# Redesigning a Minibinder for Dephospho-CoA Kinase

The target is dephospho-CoA kinase from Synergistaceae bacterium, possibly one domain of it.

Target sequence: MLVVGLTGDVGAGKSTVARLWKKQGAFLIDSDEVVRSLWTTDNLRDEALKRFGEKAIDTAEGSLDLSVIAEAVFSNEEDYRWVCSLIHPLVLEKISEMLKGKTGWVVVELPLLFEAGRPPWIDLVIFVSAAAENRIERTKRRGWANGEIRRREKWLLPSSLKEARSDIVLRNDGPLESFLEKVEKMGWILKELAEQERMPLSTCEWKRRLKEAIA

Starting binder sequence: SLLAGLPSLFFFFLSYFAPAIDKAGSGKKPYEDAIKIAAEADDDDDDDDEEEKIEKLRKAMSDLIEAYKKSKS

Modelled complex:
């Protein structure tokens, strides 16, 4: 089994990549969906009830009101630390359980992979990047200036750091058809790799093949 | 770092609340305002302290939550 961590810049095309690889046989895991499902469990509902009281519970349904968690996280550092310490291990454990008995290759969408810390069960990290001008142009059409997109990205880890810590950078700077062709070529190599029980990708020939396919 | 995680959680909750807000048609203004506030809190003025930036993010999240609650009516 091969586990690919997929992350990327906002608006770079990460979801397009994931959908193409699903068509090529990858099993997709969206970590944000996993986080959302964890908040529906009795365990986390009870933890929120203990910490915040009855206001954390939706009176109509008896389920957790996630807006209470959001408000708390942004109101004080203690609640922020509590939420992170509670959720991060459970997300990783849940994804680890979802991986049991899987064969072939799995793509885990982790938009904040580096901010949350690289999970030990990821074999390969692929970063989807797009030129700032393309992302800035889309922002201009929504009324945002160039400076605004750069300032927003400062609150996350710098893209250059994330790229340097990724195994492969997949650039979406050219025509869509050229990008999709590179994504497809990479997908066939990843599928082939997943069928062979080989050395870690960080030190092996497969990383070179992947880089050559998208050069 | 745990402090570097605030923007990460902001975008998680933004992505969580935004579909309901968009579907209800109550407007993209809280969503767009939230993105602008996050970008402005990170502006070139390095003299802005961390507490002021956190307060701007807190207010943006509060407005987003209010829009979300309206969309559930």

Every structure and every outcome below is a computed prediction, and none has been tested in the laboratory.

## Leu9Trp + Asp22Glu

Q: Leu9, on the binder's first helix, touches the target's Tyr80. Asp22, on the same helix, touches nothing steadily. What happens when they become Trp and Glu?

A: The modelled interface improves, and this candidate becomes the running best. Trp9 keeps Tyr80 and adds the target's Val35, Val73, Phe74, Val83, Cys84 and Ile87, while the binder's Phe13 gains Val73. Glu22 still has no steady contact. A likely reason is that the large aromatic ring covers more of a greasy surface than Leu could.

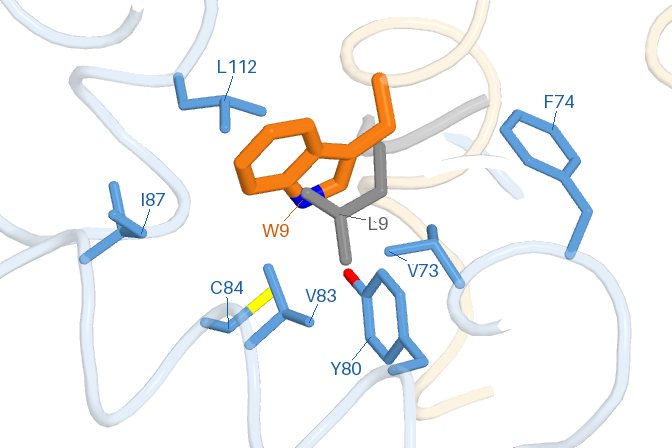
Leu9Trp beside target residues Val73, Phe74, Tyr80, Val83, Cys84, Ile87 and Leu112, with the old side chain in gray, the new one in orange and the target in blue. Here and below, any dashes link polar atoms that lie close in one sampled model; the text follows the consensus of the predictions, so the two can differ.

## Pro7Leu + Phe12Tyr + Ser26Ala

Q: On helix 1, Pro7 lies against the target's Trp155 and Leu156, and Phe12 against Asp32, Val35, Arg36 and Leu66. Ser26 sits in a loop, away from the target. Do Leu, Tyr and Ala serve better?

A: Predicted affinity increases, and all three changes are carried forward. Tyr12 keeps Asp32, Val35 and Arg36, swaps Leu66 for Trp39, and forms a hydrogen bond with Trp39. Leu7 loses both of the old contacts, and Ala26 makes none. Tyr's hydroxyl may suit this mixed polar and greasy patch, but the three changes cannot be separated.

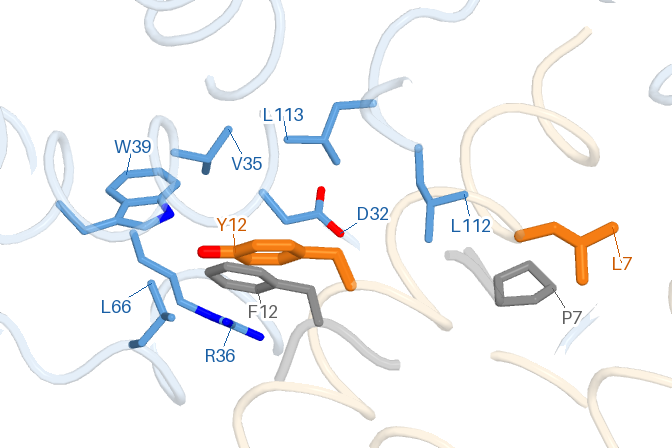
Phe12Tyr and Pro7Leu near target residues Asp32, Val35, Arg36, Trp39, Leu66, Leu112 and Leu113.

## Leu14Gln + Lys36Arg

Q: Leu14 on helix 1 and Lys36 on helix 2 have no steady contact with the target. Does changing them to Gln and Arg matter?

A: The modelled interaction is essentially unchanged, so the running best stays as it was. Neither new side chain finds a steady partner, although the binder's Leu57 regains contact with the target's Phe74. Swaps away from the interface probably have little to act on.

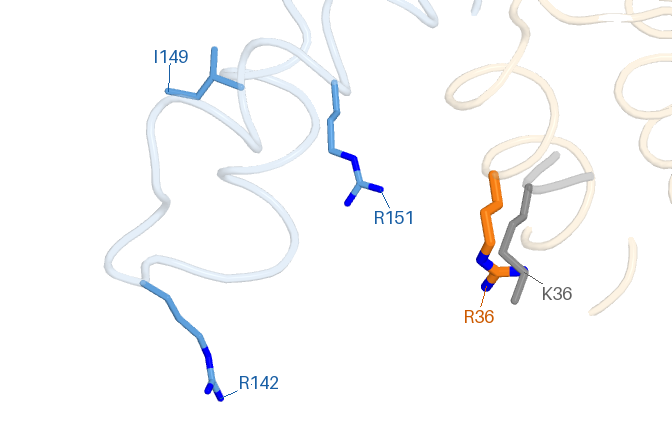
Lys36Arg, with target residues Arg142, Ile149 and Arg151 drawn.

## Trp9Glu + Lys53Arg

Q: Trp9 now covers Trp39, Val73, Phe74, Tyr80, Val83, Cys84 and Ile87 on the target. Lys53, on helix 3, touches nothing steadily. Could Glu and Arg replace them?

A: This pair is predicted to destabilize the complex severely, and it is dropped. Glu9 keeps only Val73 and Phe74, while residue 53 lacks a steady contact before and after. The damage therefore probably comes from position 9, where a charged side chain is a poor match for a largely greasy surface.

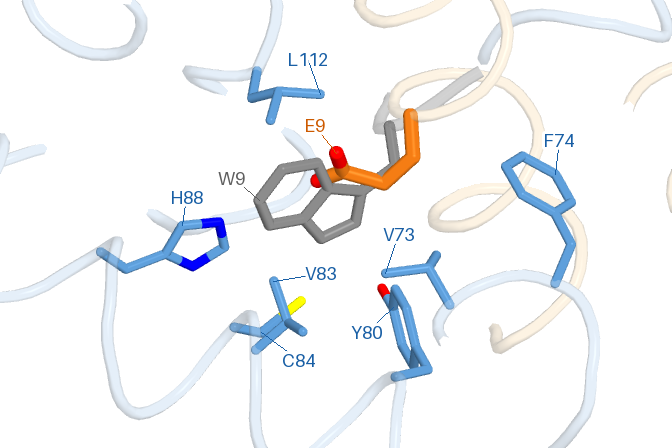
Trp9Glu against target residues Val73, Phe74, Tyr80, Val83, Cys84, His88 and Leu112.

## Phe11His + Ile35Leu + Lys70Leu

Q: Phe11 on helix 1 rests on the target's Val10. Ile35 on helix 2 and Lys70 on helix 3 have no steady contact. What do His, Leu and Leu bring?

A: The modelled interaction gets stronger, and the trio joins the running best. Yet the direct contacts say little about why: His11 still rests on Val10, Leu35 only grazes it, and Leu70 touches nothing. Elsewhere, the binder's Asp43 gains a salt bridge with the target's Arg138, a favorable pairing of opposite charges that may contribute.

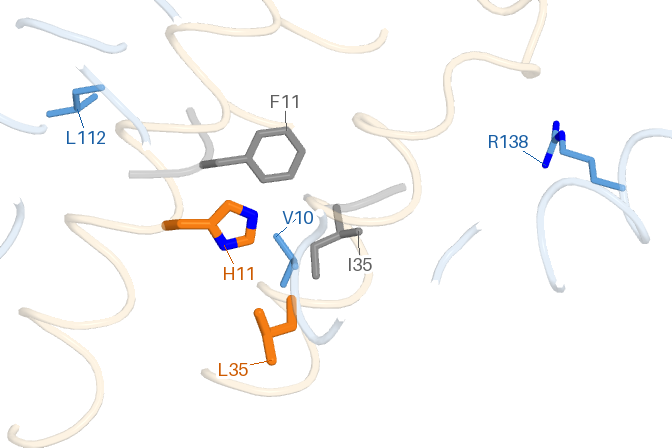
Phe11His and Ile35Leu, with target residues Val10, Leu112 and Arg138.

## Arg58Pro + Met61Arg + Lys69Gln

Q: All three positions are on helix 3. Arg58 lies against the target's Phe74 and its side chain hydrogen-bonds to that residue's backbone. Met61 also meets Phe74, and Lys69 comes loosely near Ser67 and Glu71. Can Pro, Arg and Gln take over?

A: The modelled interface deteriorates drastically, and the running best is kept. The model no longer places the binder reliably, so the new contacts cannot be interpreted. Proline tends to disrupt helices, which may be part of the problem, but the three changes are not separated.

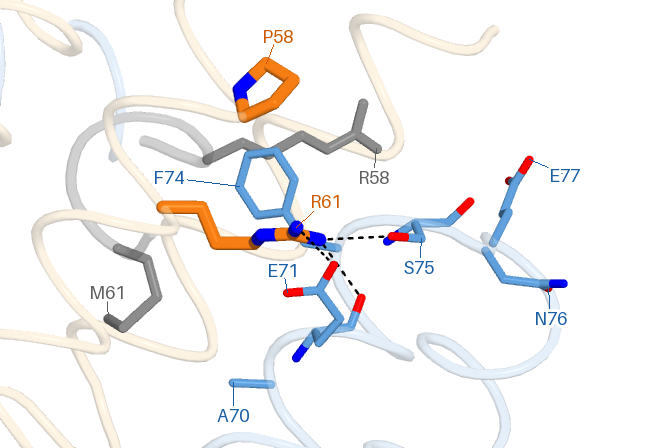
Met61Arg and Arg58Pro near target residues Ala70, Glu71, Phe74, Ser75, Asn76 and Glu77.

## Tyr16Arg + Tyr68Val

Q: Tyr16, on helix 1, sits against the target's Leu66, and Tyr68, on helix 3, against Ser67. What if they become Arg and Val?

A: Predicted affinity decreases, so neither change is kept. Arg16 still reaches Leu66 but now also lies against the target's Arg36, and Val68 loses Ser67. Two positive charges side by side would be expected to repel, though the loss at position 68 may matter too.

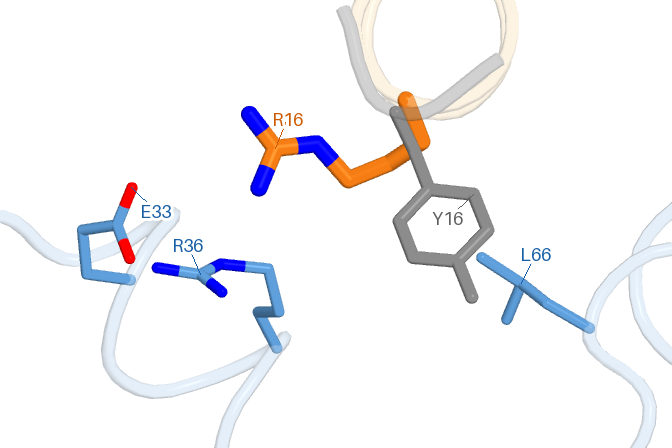
Tyr16Arg beside target residues Glu33, Arg36 and Leu66.

## Ala4Val + Leu6Phe + Phe10Met

Q: These helix 1 residues face different neighbors: Ala4 skims the target's Glu115, Leu6 covers Val73, Phe74 and Tyr80, and Phe10 meets Phe74. Do Val, Phe and Met fit?

A: The candidate is predicted to bind far more weakly, and the running best stands. Val4 touches Glu115 more firmly and Met10 keeps Phe74, but Phe6 loses Val73. Contacts made by the binder's His11, Ser15 and Phe17 also disappear. Reshaping several greasy side chains at once may upset how the helix lies, but no single change can be blamed.

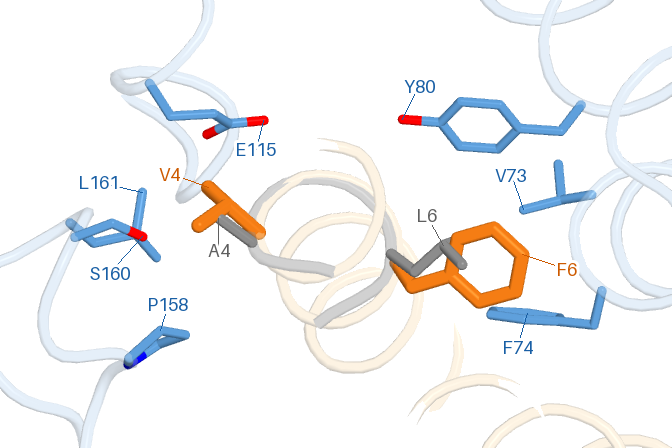
Leu6Phe and Ala4Val, the old binder laid onto the new pose, with target residues Val73, Phe74, Tyr80, Glu115, Pro158, Ser160 and Leu161.

## Trp9Leu + Tyr16Arg

Q: In the running best, Trp9 spans Val73, Phe74, Tyr80, Val83, Cys84, Ile87 and Leu112, and Tyr16 meets Leu66. Does Leu9 work alongside Arg16?

A: The complex is predicted to be strongly destabilized, and both changes are discarded. Leu9 reaches only Phe74, Tyr80 and Leu113, while Arg16 again sits near the target's Arg36. Lost greasy contact and like-charge repulsion could both contribute.

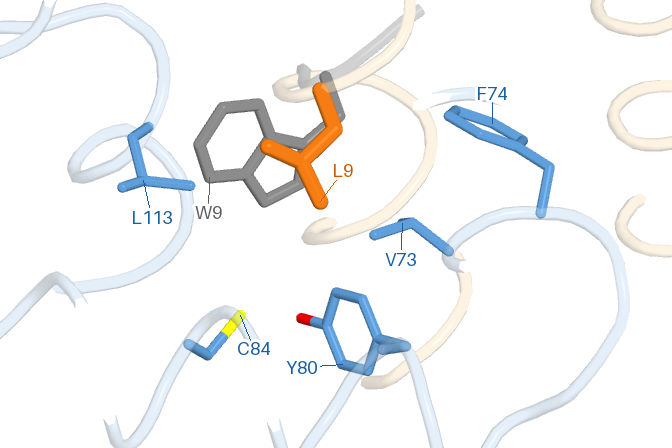
Trp9Leu, the old binder laid onto the new pose, near target residues Val73, Phe74, Tyr80, Cys84 and Leu113.

## Gly5Leu + Asp47Asn

Q: Gly5 on helix 1 passes close to the target's Tyr80 and Glu115, and Asp47, in a loop, passes close to Arg142. Is there room for Leu, and does Asn47 hold on?

A: The modelled interaction gets weaker, and the running best is unchanged. Leu5 does settle on Tyr80, but the binder's Leu2 loses both Glu77 and Tyr80. Asn47 no longer approaches Arg142. The added bulk at position 5 may simply displace a neighbor.

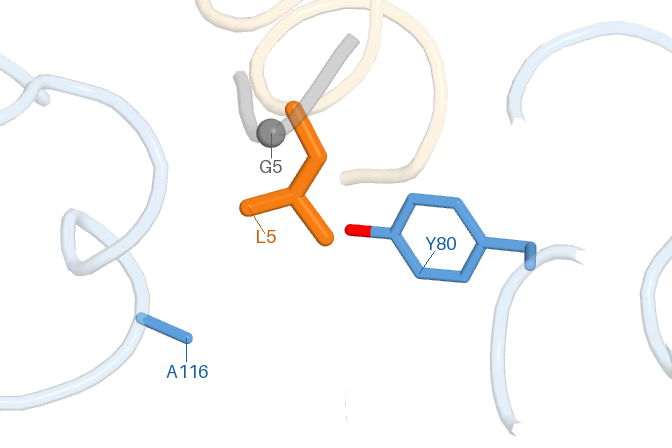
Gly5Leu beside target residues Tyr80 and Ala116.

## Ala4Ser + Phe13Tyr + Leu35Met

Q: Phe13, on helix 1, is buried among the target's Leu66, Ile69, Ala70, Val73 and Phe74. Ala4 and Leu35 only brush Glu115 and Val10. What do Ser, Tyr and Met do here?

A: The modelled interface deteriorates, and none of the three is retained. Ser4 gains a hydrogen bond to Glu115 and Met35 sits more firmly on Val10, yet Tyr13 keeps only Ala70. The added hydroxyl probably suits this greasy site poorly.

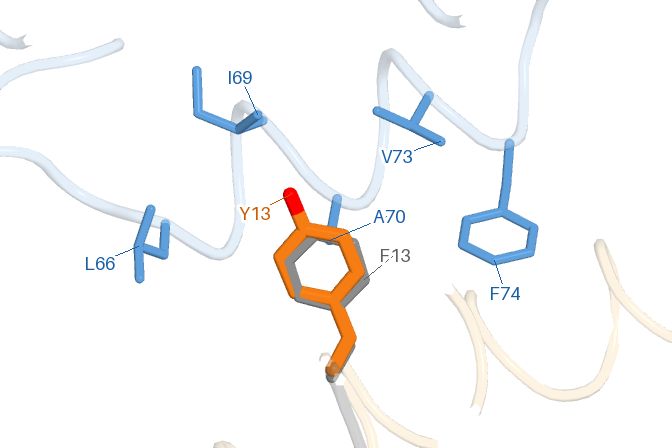
Phe13Tyr among target residues Leu66, Ile69, Ala70, Val73 and Phe74.

## Trp9Phe + His11Trp + Pro30Leu

Q: Phe9 would keep an aromatic ring, only smaller. His11 rests on Val10, and Pro30 on helix 2 has no steady contact. How do Phe, Trp and Leu perform together?

A: The candidate is predicted to bind less well, and the running best remains. Phe9 keeps most of Trp9's contacts but loses Ile87 and Leu112, and Trp11 loses Val10. Asp43's salt bridge with Arg138 goes as well. Smaller reach at position 9 may be one factor among several.

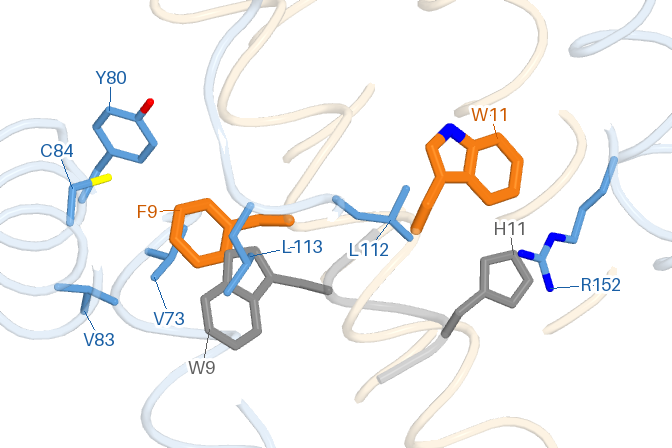
Trp9Phe and His11Trp near target residues Val73, Tyr80, Val83, Cys84, Leu112, Leu113 and Arg152.

## Tyr16Gln + Ile65Glu

Q: Tyr16 meets the target's Leu66, while Ile65, on helix 3, lies against Ala70 and Glu71. Are polar Gln and charged Glu tolerated?

A: Predicted affinity drops sharply, and the pair is rejected. The binder's position is no longer predicted with confidence, so its contacts cannot be read. Glu65 would bring negative charge toward Glu71, a plausible but unisolated cause.

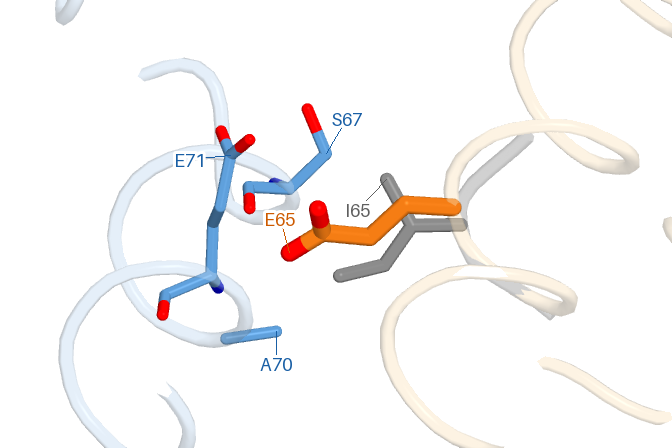
Ile65Glu, laid onto the earlier design's pose, with target residues Ser67, Ala70 and Glu71.

## Trp9Leu + Tyr16Glu

Q: Leu9 returns, this time with Glu at position 16, close to the target's Arg36. Does the opposite charge help?

A: The modelled interaction still gets weaker than in the running best, which stays in place. Glu16 forms a salt bridge with Arg36 and keeps Leu66, but Leu9 holds only Phe74 and Tyr80. The drop is smaller than with Leu9 and Arg16 together, which suggests that Glu is the better charge beside Arg36.

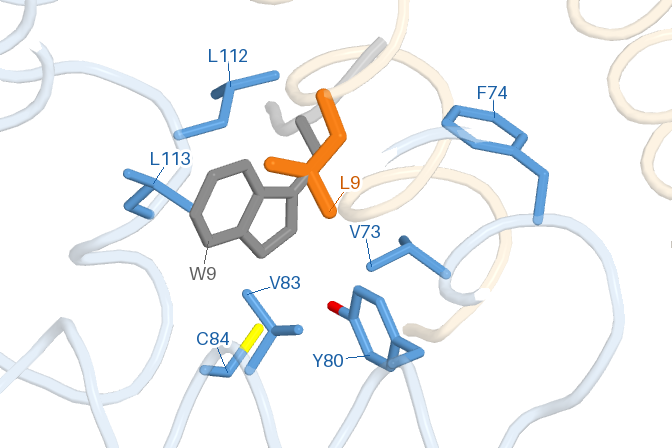
Trp9Leu near target residues Val73, Phe74, Tyr80, Val83, Cys84, Leu112 and Leu113.

## Leu2Met + Phe13Tyr

Q: Tyr13 is tried again, now with Met in place of Leu2, which touches Glu77 and Tyr80 near the start of helix 1. Does the new partner change the result?

A: This candidate is predicted to destabilize the complex, so the running best holds. Met2 keeps both of its contacts, whereas Tyr13 again retains only Ala70. That points toward position 13, where a polar hydroxyl seems out of place.

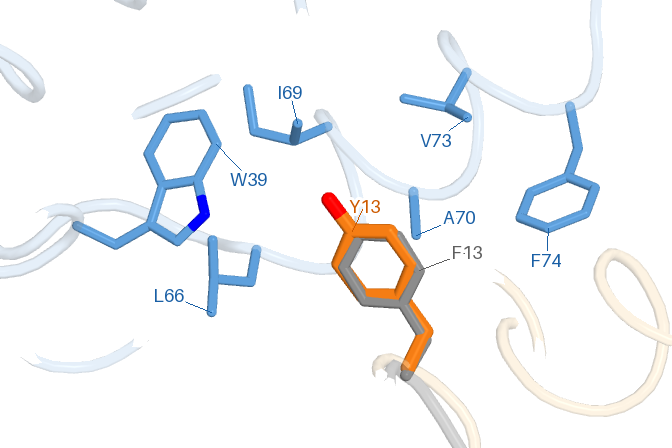
Phe13Tyr with target residues Trp39, Leu66, Ile69, Ala70, Val73 and Phe74.

## Leu6Tyr + Phe17Ala

Q: Leu6 lies over Val73, Phe74 and Tyr80, and Phe17, further along helix 1, over Ser67 and Ala70. Can Tyr and Ala replace them?

A: The modelled interface deteriorates badly, and neither change is adopted. Tyr6 keeps its three contacts and adds a hydrogen bond to the backbone of Val73. Ala17, however, touches nothing steadily, and Trp9 and Phe13 lose contacts too. The missing greasy bulk at position 17 may outweigh the new hydrogen bond.

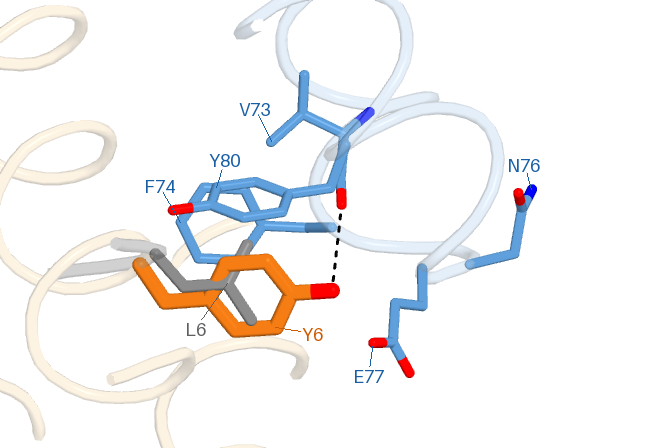
Leu6Tyr beside target residues Val73, Phe74, Asn76, Glu77 and Tyr80.

## The overall best

The best design carries Pro7Leu, Leu9Trp, Phe11His, Phe12Tyr, Asp22Glu, Ser26Ala, Ile35Leu and Lys70Leu. Its predicted binding is far better than the starting design's.

Final binder sequence: SLLAGLLSWFHYFLSYFAPAIEKAGAGKKPYEDALKIAAEADDDDDDDDEEEKIEKLRKAMSDLIEAYKLSKS

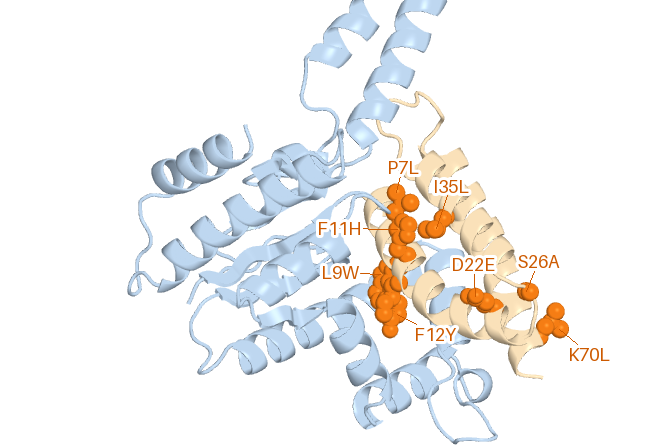
The whole final complex, with the target in pale blue, the binder in pale orange and the side chains that differ from the start as orange spheres.

## What this target wants from a binder

The predictions favor a first helix with a broad greasy face. Position 9 is the clearest case: Trp does best, and every candidate with Glu, Leu or Phe there falls behind, though always alongside another change. Position 13 favors Phe over Tyr in two different pairings. Leu6 and Phe17 also look worth keeping, with less certainty.

Polar groups belong at the edges. Tyr12 suits the patch around Asp32, Val35 and Arg36, although its hydrogen bond to Trp39 is not steady in the final model. At position 16, Tyr is the safest choice; beside Arg36, Glu appears less harmful than Arg.

On helix 3, Arg58, Met61 and Ile65 support the interface around Phe74, Ala70 and Glu71, and proline or misplaced charge there is best avoided. Around the rim, the final model pairs the binder's Asp42, Asp43 and Lys72 with the target's Lys162, Arg138 and Asp58, so opposite charges are worth preserving.